Biochemist: The target is a polymerase nucleotidyl transferase domain-containing protein from Pseudomonadota.

Its sequence is MLATLCPPMHPLIDQKRAEILGICRRHPVRRLEVFGSAARGWDFDPATSDADFLVEFAPESKRGLEAYFALKSDLEQLLQRPVDLVEPATLRNPYLLANVNSTREVVYAA

The starting design, a 65-residue minibinder, is NMSPEEVEEILRKIEGLARYYFPKIKSPSKVGRFEPRVLYLVREEFPEEEDLRRAERIVRSIARQ

Predicted starting complex, target first:
């Protein structure tokens, strides 16, 4: 009976957790979380949906253009879809932040 | 201090990334989040304000295409 509970995130993401962990270990990532339709699962469309992630880079690392796009590119190659990486520190709209918080789920934490 | 050659190389990289990614964004709300994020990232690349303004102009121009 418990095995029939829907996972919180879509299987296209959930089934690749080990690969996502490997990617995060190769980058200066402290925390990666999925949010939005990929986290809800039920309204994720495999044909059209992007995969949305919150990312926190290690505080001692240089956070720059190369680090962001290298991680984005690796995740896009793995997931075969556009990936949106959002840093929580750049979210200034409290309504957007609350919406993100309602669905966010940890995939990787260093 | 960044040399003029280093500035031009980074500007070309920024342009290439912007021209690759902005046309692939399908959602208007995602465009509204992506452009400020790119602008935030380029801010750390340029110590001189003039070079930063050049980079920002490139990003904004491509985002509006």
């Amino acid at each position: 009976m418990l095995a029939t509970l829907c996972p919180p995130m879509h299987p296209l993401i959930d089934q690749k957790r080990a690969e996502i962990l490997g990617i995060c270990r190769r980058h200066p990532v402290r925390r990666l979380e999925v949010f939005g339709s990929a986290a809800r699962g039920w309204d994720f469309d495999p044909a059209t949906s992007d995969a949305d992630f919150l990312v926190e880079f290690a505080p001692e690392s240089k956070r720059g253009l190369e680090a962001y796009f290298a991680l984005k590119s690796d995740l896009e190659q793995l997931l075969q879809r556009p990936v949106d990486l959002v840093e929580p520190a750049t979210l200034r709209n409290p309504y957007l932040l609350a919406n993100v918080n309602s669905t966010r789920e940890v995939v990787y934490a260093a | 201090n960044m040399s003029p050659e280093e500035v031009e190389e980074i500007l070309r990289k920024i342009e290439g990334l912007a021209r690759y990614y902005f046309p692939k964004i399908k959602s208007p709300s995602k465009v509204g989040r992506f452009e400020p994020r790119v602008l935030y990232l380029v801010r750390e690349e340029f110590p001189e304000e003039e070079d930063l303004r050049r980079a920002e102009r490139i990003v904004r121009s491509i985002a509006r295409q």

What does the site look like?

Structural biologist: Every structure and outcome here is computed, and none is measured. A target helix presents Leu65, Glu66, Tyr68, Phe69 and Lys72. Nearby strands and loops carry the acidic Asp50, Asp52, Asp84 and Glu87. The binder meets this surface with its first two helices.

Biochemist: What does I14V do in the binder's first helix?

Structural biologist: The variant is far less likely to bind, by the model. Ile14 rests against target Leu65, and with valine no reliable complex emerges. Losing one carbon may loosen that packing in this setting.

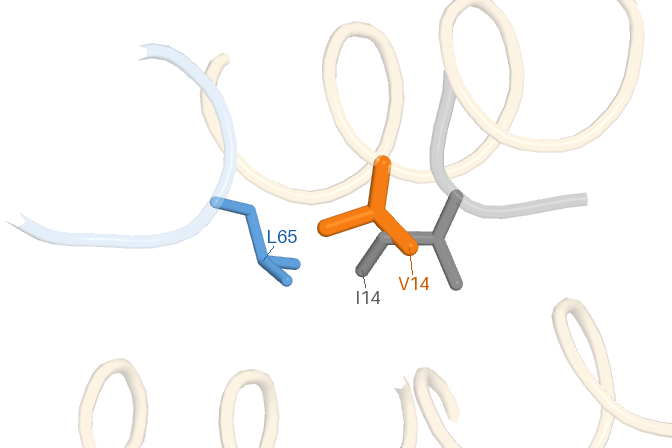
I14V is shown beside target Leu65, with the old side chain gray, the new one orange and target residues blue. The close-ups each come from a single predicted structure, whose polar contacts are dashed; some don't hold up in repeat predictions, and the text doesn't count them.

Biochemist: And K26L, in a binder loop?

Structural biologist: It is computed to be strongly unfavorable. Lys26 has no persistent target partner, so the contacts don't explain why the binder's placement becomes uncertain.

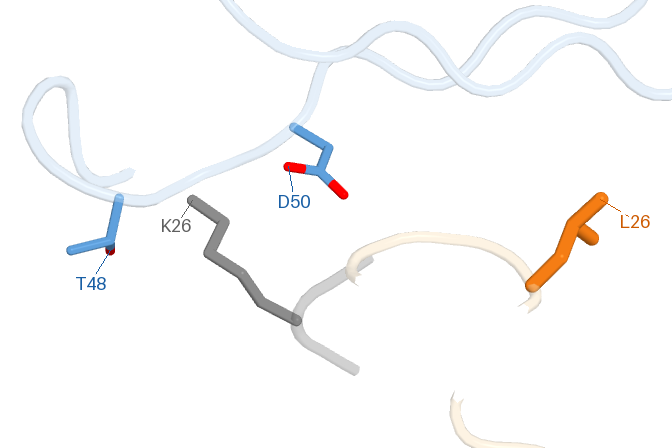
K26L is overlaid on the earlier pose near target Thr48 and Asp50.

Biochemist: What about E44D, in the second helix?

Structural biologist: Binding becomes much less likely, by the model. Binder Glu44 only grazes target Gly64, yet the shorter acid leaves no dependable docking. So faint a contact offers little explanation.

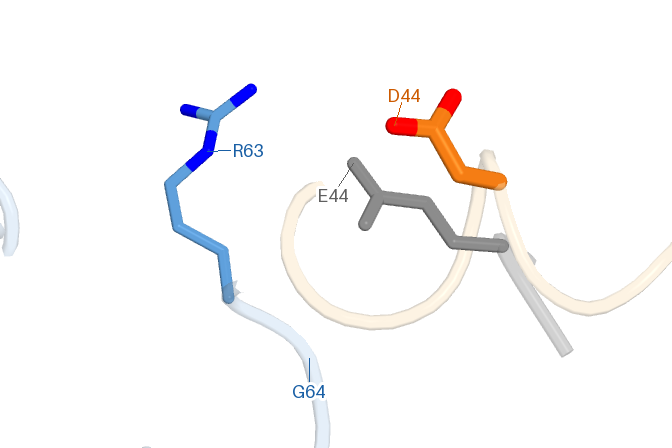
E44D appears with target Arg63 and Gly64.

Biochemist: How does L17Y fare, in the first helix?

Structural biologist: It is computed to be strongly favorable and gives the best design so far. Like leucine, tyrosine lies against target Leu65 and Phe69, while binder Tyr21 gains packing with target Glu76. The larger aromatic ring may fill this hydrophobic patch better.

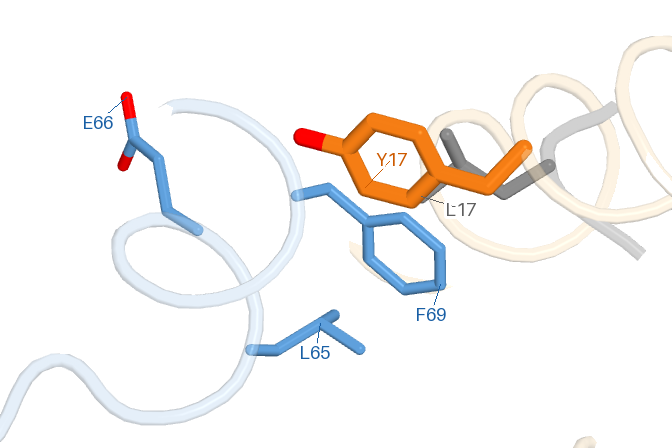
L17Y is drawn with target Leu65, Glu66 and Phe69.

Biochemist: With Tyr17 kept, what does Y21W do, one turn along?

Structural biologist: That variant is far less likely to bind, by the model. Binder Tyr21 touches target Phe69, Lys72 and Glu76, and hydrogen-bonds to that glutamate. Tryptophan yields no trustworthy arrangement, perhaps because its double ring fits poorly.

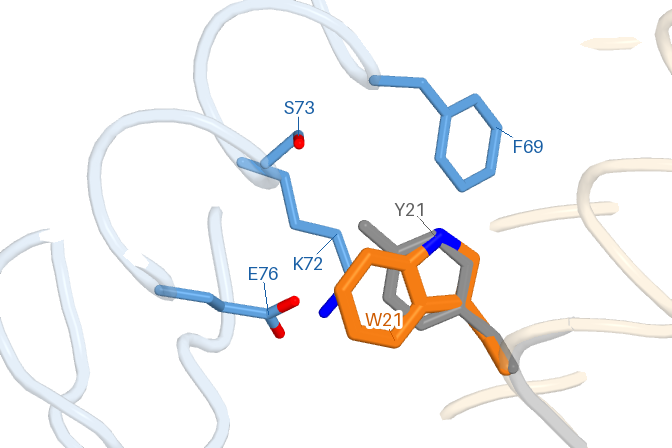
Y21W is overlaid on the earlier pose by target Phe69, Lys72 and Glu76.

Biochemist: And Y21Q at the same position?

Structural biologist: It too is computed to be very unfavorable, with no clear placement for the binder. Glutamine can hydrogen-bond, but probably cannot replace the flat ring against target Phe69 and Lys72.

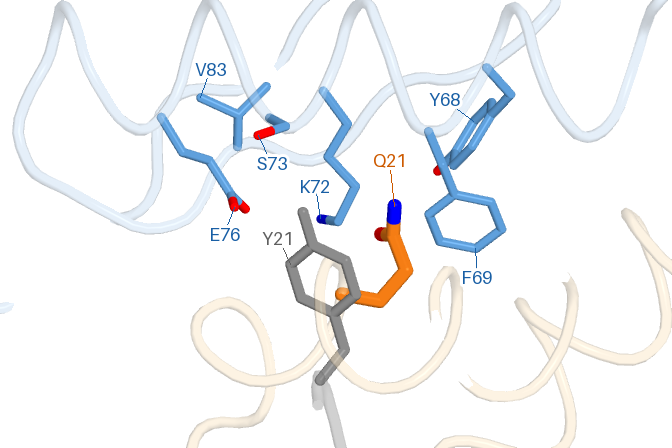
Y21Q is overlaid on the earlier pose near target Tyr68, Phe69, Lys72 and Glu76.

Biochemist: What happens with K30Y and E45S together, both in the second helix?

Structural biologist: The model makes binding far less likely and settles on no convincing complex. Binder Lys30 forms a salt bridge with target Asp50, and binder Glu45 hydrogen-bonds to the backbone of target Leu65. Both side chains go at once, so this variant cannot apportion the loss.

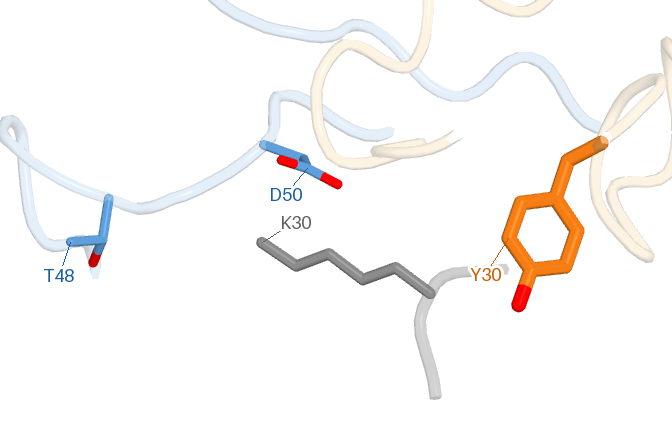
K30Y is overlaid on the earlier pose beside target Thr48 and Asp50.

Biochemist: What about R37N, midway along that helix?

Structural biologist: It is computed to be favorable and is carried forward. Binder Arg37 pairs with target Asp84 and hydrogen-bonds to the Leu85 backbone. Asparagine keeps the packing against target Tyr68 but bonds instead to Thr90 and to Glu87, including its backbone. A compact amide seems to suit those partners. Binder Lys30 also gains a salt bridge to target Asp52, and binder Arg33 meets target Phe35 and Val86, although binder Tyr21 lets go of target Glu76.

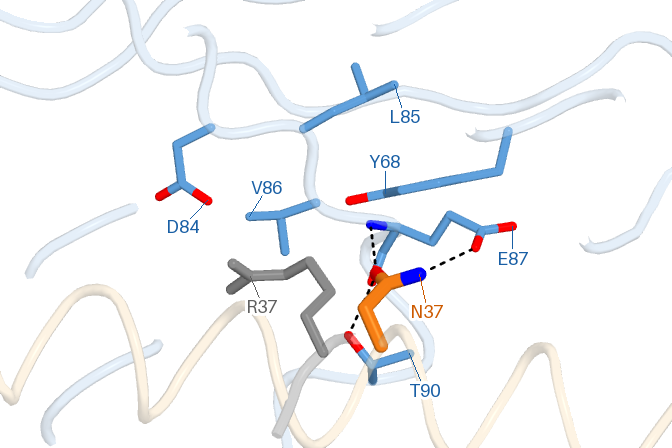
R37N is shown among target Tyr68, Asp84, Leu85, Glu87 and Thr90.

Biochemist: From there, what do I14V and N37Q do together?

Structural biologist: This variant is more likely to bind, by the model, and becomes the best design so far. Binder Val14 still touches target Leu65. Binder Gln37 keeps the contact with target Tyr68 and the hydrogen bonds to Glu87, but leaves Thr90. Neither change can take the credit alone. Since I14V is strongly unfavorable in the starting design, its effect probably depends on its surroundings.

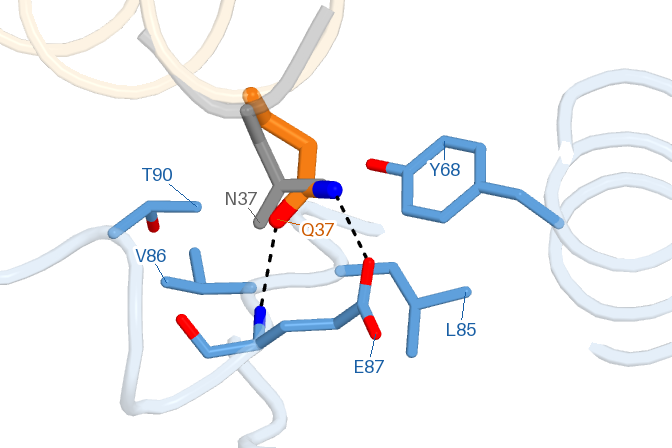
N37Q appears with target Tyr68, Glu87 and Thr90.

Biochemist: How does K30L compare with that design?

Structural biologist: It is computed to be unfavorable. Leucine touches target Asp50 and Asp84, but cannot make the lysine's salt bridges to Asp50 and Asp52. This acidic cluster appears to prefer a positive charge to a greasy neighbor.

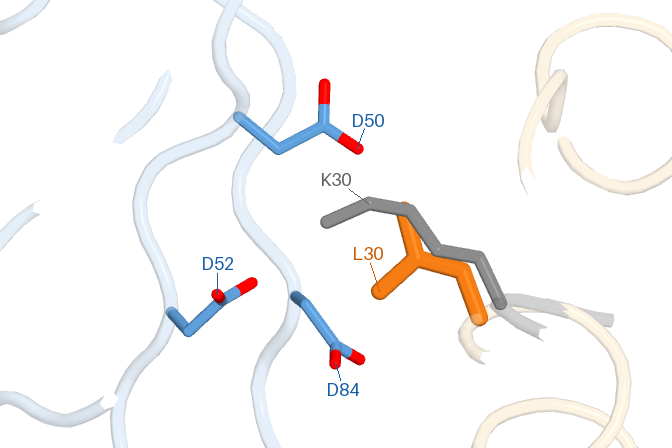
K30L is drawn with target Asp50, Asp52 and Asp84.

Biochemist: And K13R, in the first helix?

Structural biologist: Binding is about as likely as before, by the model, so Lys13 stays. Either side chain lies against target Glu66 and forms a salt bridge with it, suggesting that their shared charge matters more than their shape.

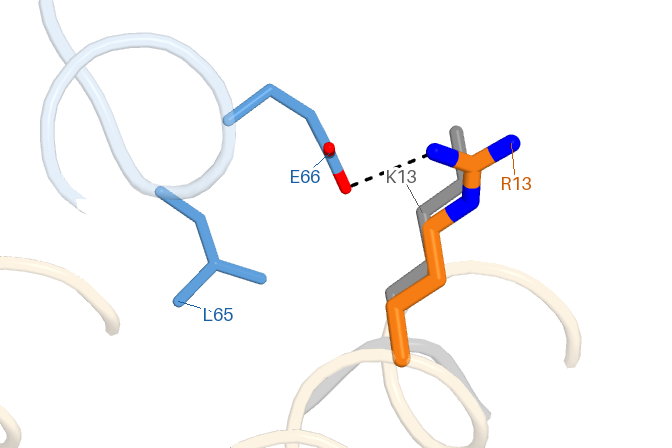
K13R is shown beside target Leu65 and Glu66.

Biochemist: What does Y21F do?

Structural biologist: It makes the design less likely to bind, by the model. The ring still meets target Phe69 and Lys72, so the contacts don't explain the drop. The hydroxyl may suit this polar edge, although its bond to target Glu76 is already absent in the best design so far.

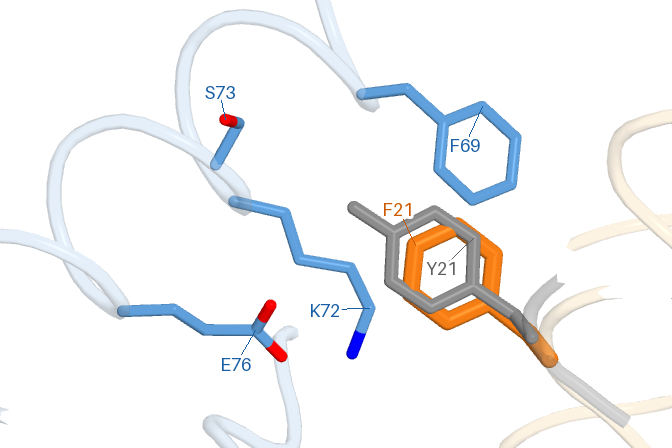
Y21F appears with target Phe69, Lys72, Ser73 and Glu76.

Biochemist: What about Q37I with Y40F, in the second helix?

Structural biologist: The pair is computed to be unfavorable. Isoleucine touches target Tyr68 and Val86 but gives up the hydrogen bonds to Glu87. Binder Tyr40 covers target Glu87, Ala89 and Thr90, whereas phenylalanine keeps only Thr90. Packing also disappears between binder Val14 and target Leu65, and between binder Lys30 and target Asp50. Removing polar groups may be the cost, but the two effects cannot be separated.

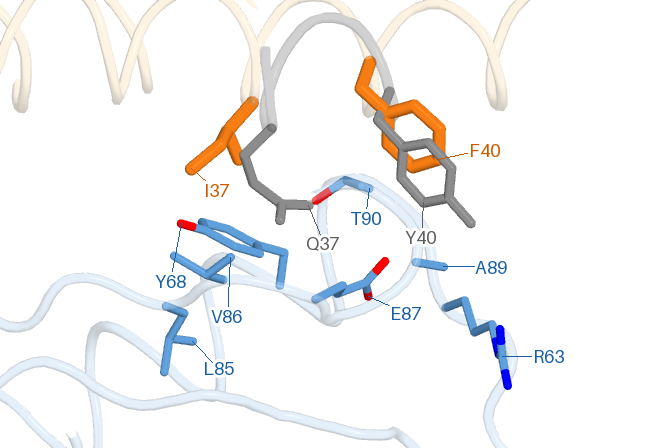
Q37I and Y40F are shown near target Tyr68, Val86, Glu87, Ala89 and Thr90.

Biochemist: How does the charge reversal E44K fare?

Structural biologist: It is computed to be roughly neutral and is not kept. Lysine trades a glancing contact with target Gly64 for a salt bridge to Glu87. An added ion pair may bring little, since both charges can also be satisfied by water.

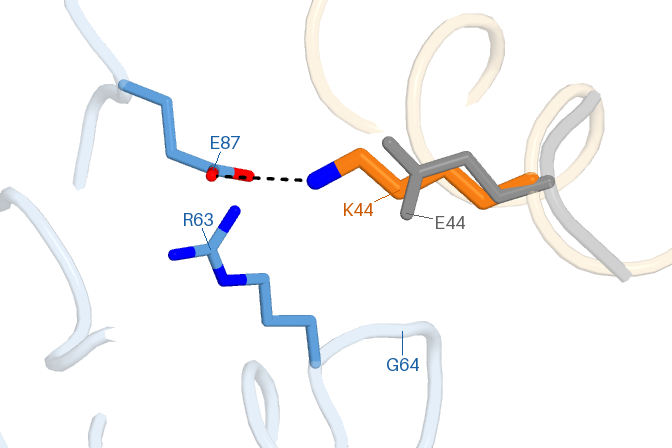
E44K is drawn with target Arg63, Gly64 and Glu87.

Biochemist: And the same reversal next door, E45K?

Structural biologist: By the model, that variant is far less likely to bind. Binder Glu45 nestles against target Leu65 and hydrogen-bonds to its backbone, while lysine finds no lasting contact. Binder Tyr17 also loses the hydrogen bond it now makes to target Glu66. A carboxylate can accept a bond from a backbone NH and lysine's side chain cannot, which plausibly explains the loss.

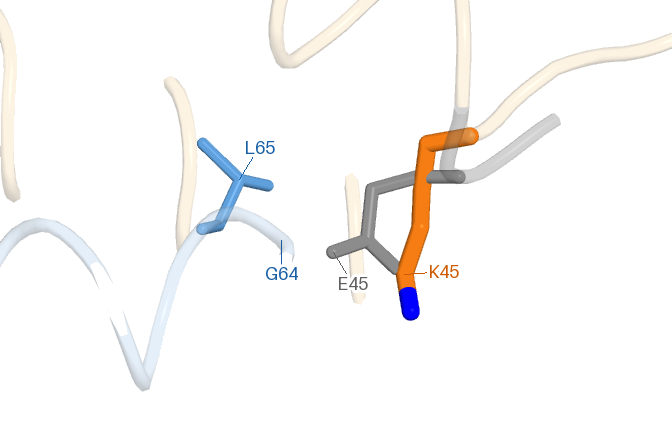
E45K appears beside target Gly64 and Leu65.

Biochemist: What does K30Y do on its own?

Structural biologist: It is computed to be strongly unfavorable, even with binder Glu45 intact. Tyrosine removes the charge that pairs with target Asp50 and Asp52, and the binder has no reliable placement. It fares worse than leucine, perhaps because the ring also adds awkward bulk.

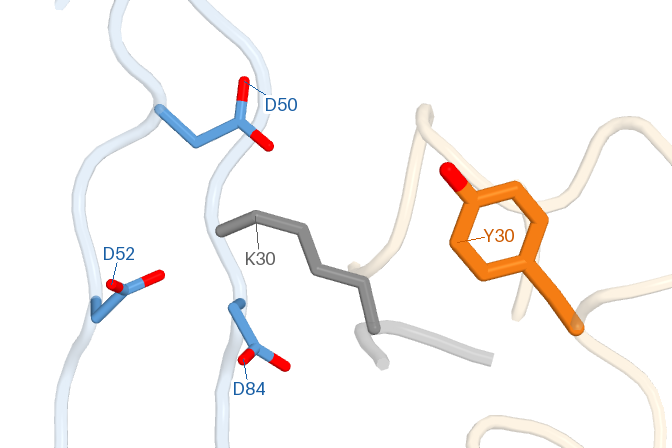
K30Y is overlaid on the earlier pose near target Asp50, Asp52 and Asp84.

Biochemist: And V31R, beside it in the second helix?

Structural biologist: The modelled likelihood of binding is essentially unchanged, so Val31 remains. Neither side chain engages the target consistently. Binder Arg33 picks up a contact with target Leu91, without evident benefit.

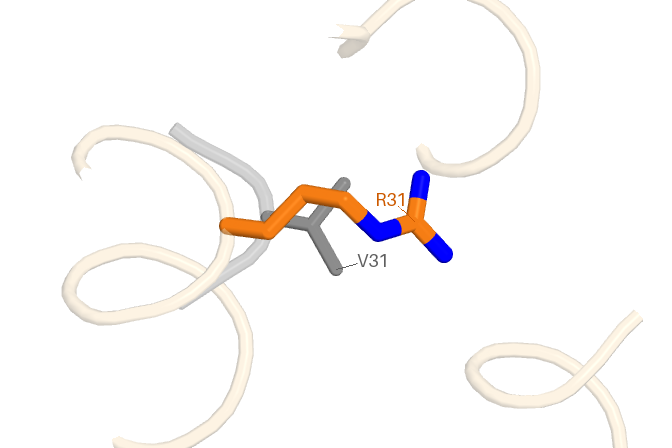
V31R is shown with no target residue close enough to draw.

Biochemist: What happens with Q37M?

Structural biologist: Binding is much less likely, by the model. Methionine touches target Tyr68, Val86, Glu87 and Thr90, but loses glutamine's hydrogen bonds to Glu87. Binder Lys13 also stops packing against target Glu66, and binder Tyr40 against target Ala89. Broader contact at this position apparently cannot make up for unsatisfied polar partners.

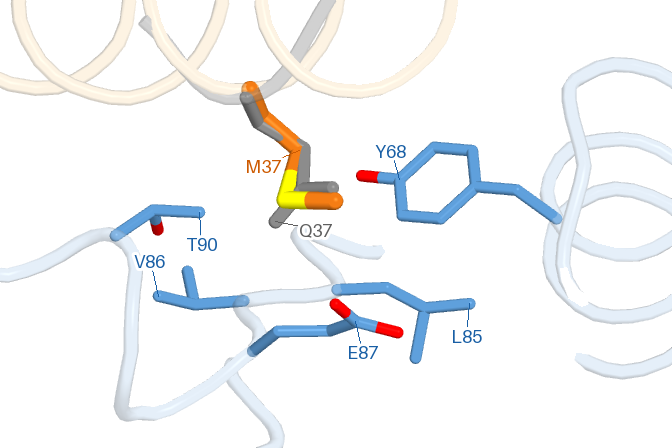
Q37M is drawn among target Tyr68, Val86, Glu87 and Thr90.

Biochemist: What about Q37R, which restores the starting residue?

Structural biologist: It is computed to be unfavorable. Arginine forms a salt bridge with target Glu87 and a hydrogen bond with Thr90, but lacks the bond to the Glu87 backbone. Binder Tyr21 regains its bond to target Glu76, while binder Tyr17 loses its bond to target Glu66 and binder Tyr40 leaves target Glu87 and Ala89. The longer side chain may disturb the surrounding fit.

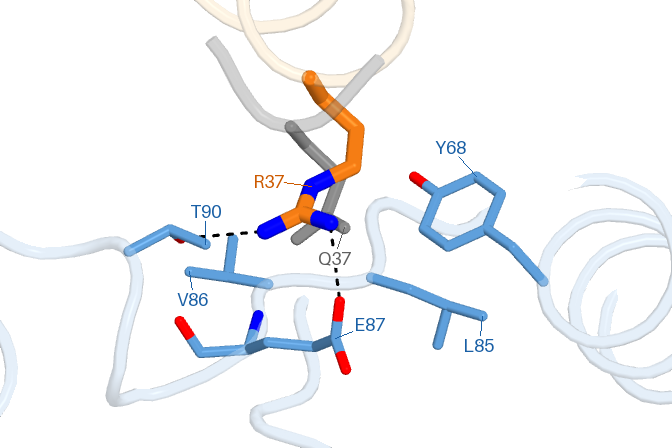
Q37R appears with target Tyr68, Glu87 and Thr90.

Biochemist: Which design is best overall?

Structural biologist: The one carrying I14V, L17Y and R37Q relative to the start. By the model, it is far more likely to bind than the starting design, and its interface is predicted with confidence.

Its sequence is NMSPEEVEEILRKVEGYARYYFPKIKSPSKVGRFEPQVLYLVREEFPEEEDLRRAERIVRSIARQ

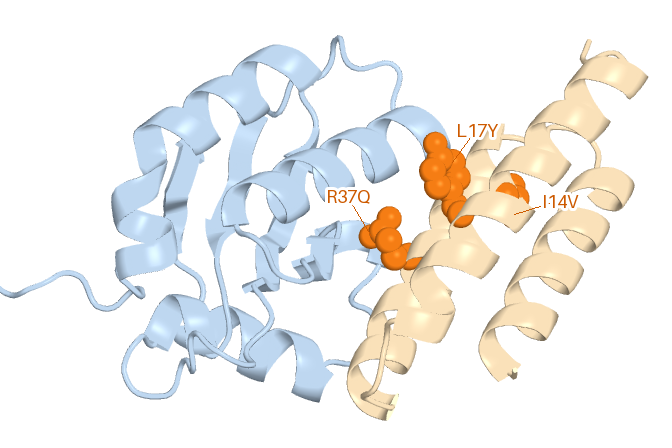
The whole final complex is shown with the target pale blue, the binder pale orange and the side chains that differ from the start as orange spheres.

Biochemist: What does this target want from a binder?

Structural biologist: The predictions favor aromatic cover for the target's Leu65 and Phe69 patch. Tyrosine at binder position 17 gives the clearest gain, and at 21 tyrosine outperforms phenylalanine, tryptophan and glutamine. Binder Val14, Phe34 and Leu41 complete the hydrophobic face, though no variant tests the latter two.

Around that face, they favor matched polar groups. Binder Lys30 and the untested Arg33 meet the target's aspartates, and either lysine or arginine at binder position 13 suits target Glu66. Binder position 37 does best with an amide that reaches the backbone of target Glu87, with binder Tyr40 alongside, and position 45 with a glutamate that reaches the backbone of target Leu65.

The predictions argue against leucine or tyrosine at binder position 30, a hydrophobic residue or arginine at 37, and lysine at 45. Extra positive charge at 31 or 44 brings no computed gain. Even positions with little contact deserve care, since K26L and E44D are both computed to be strongly unfavorable in the starting design.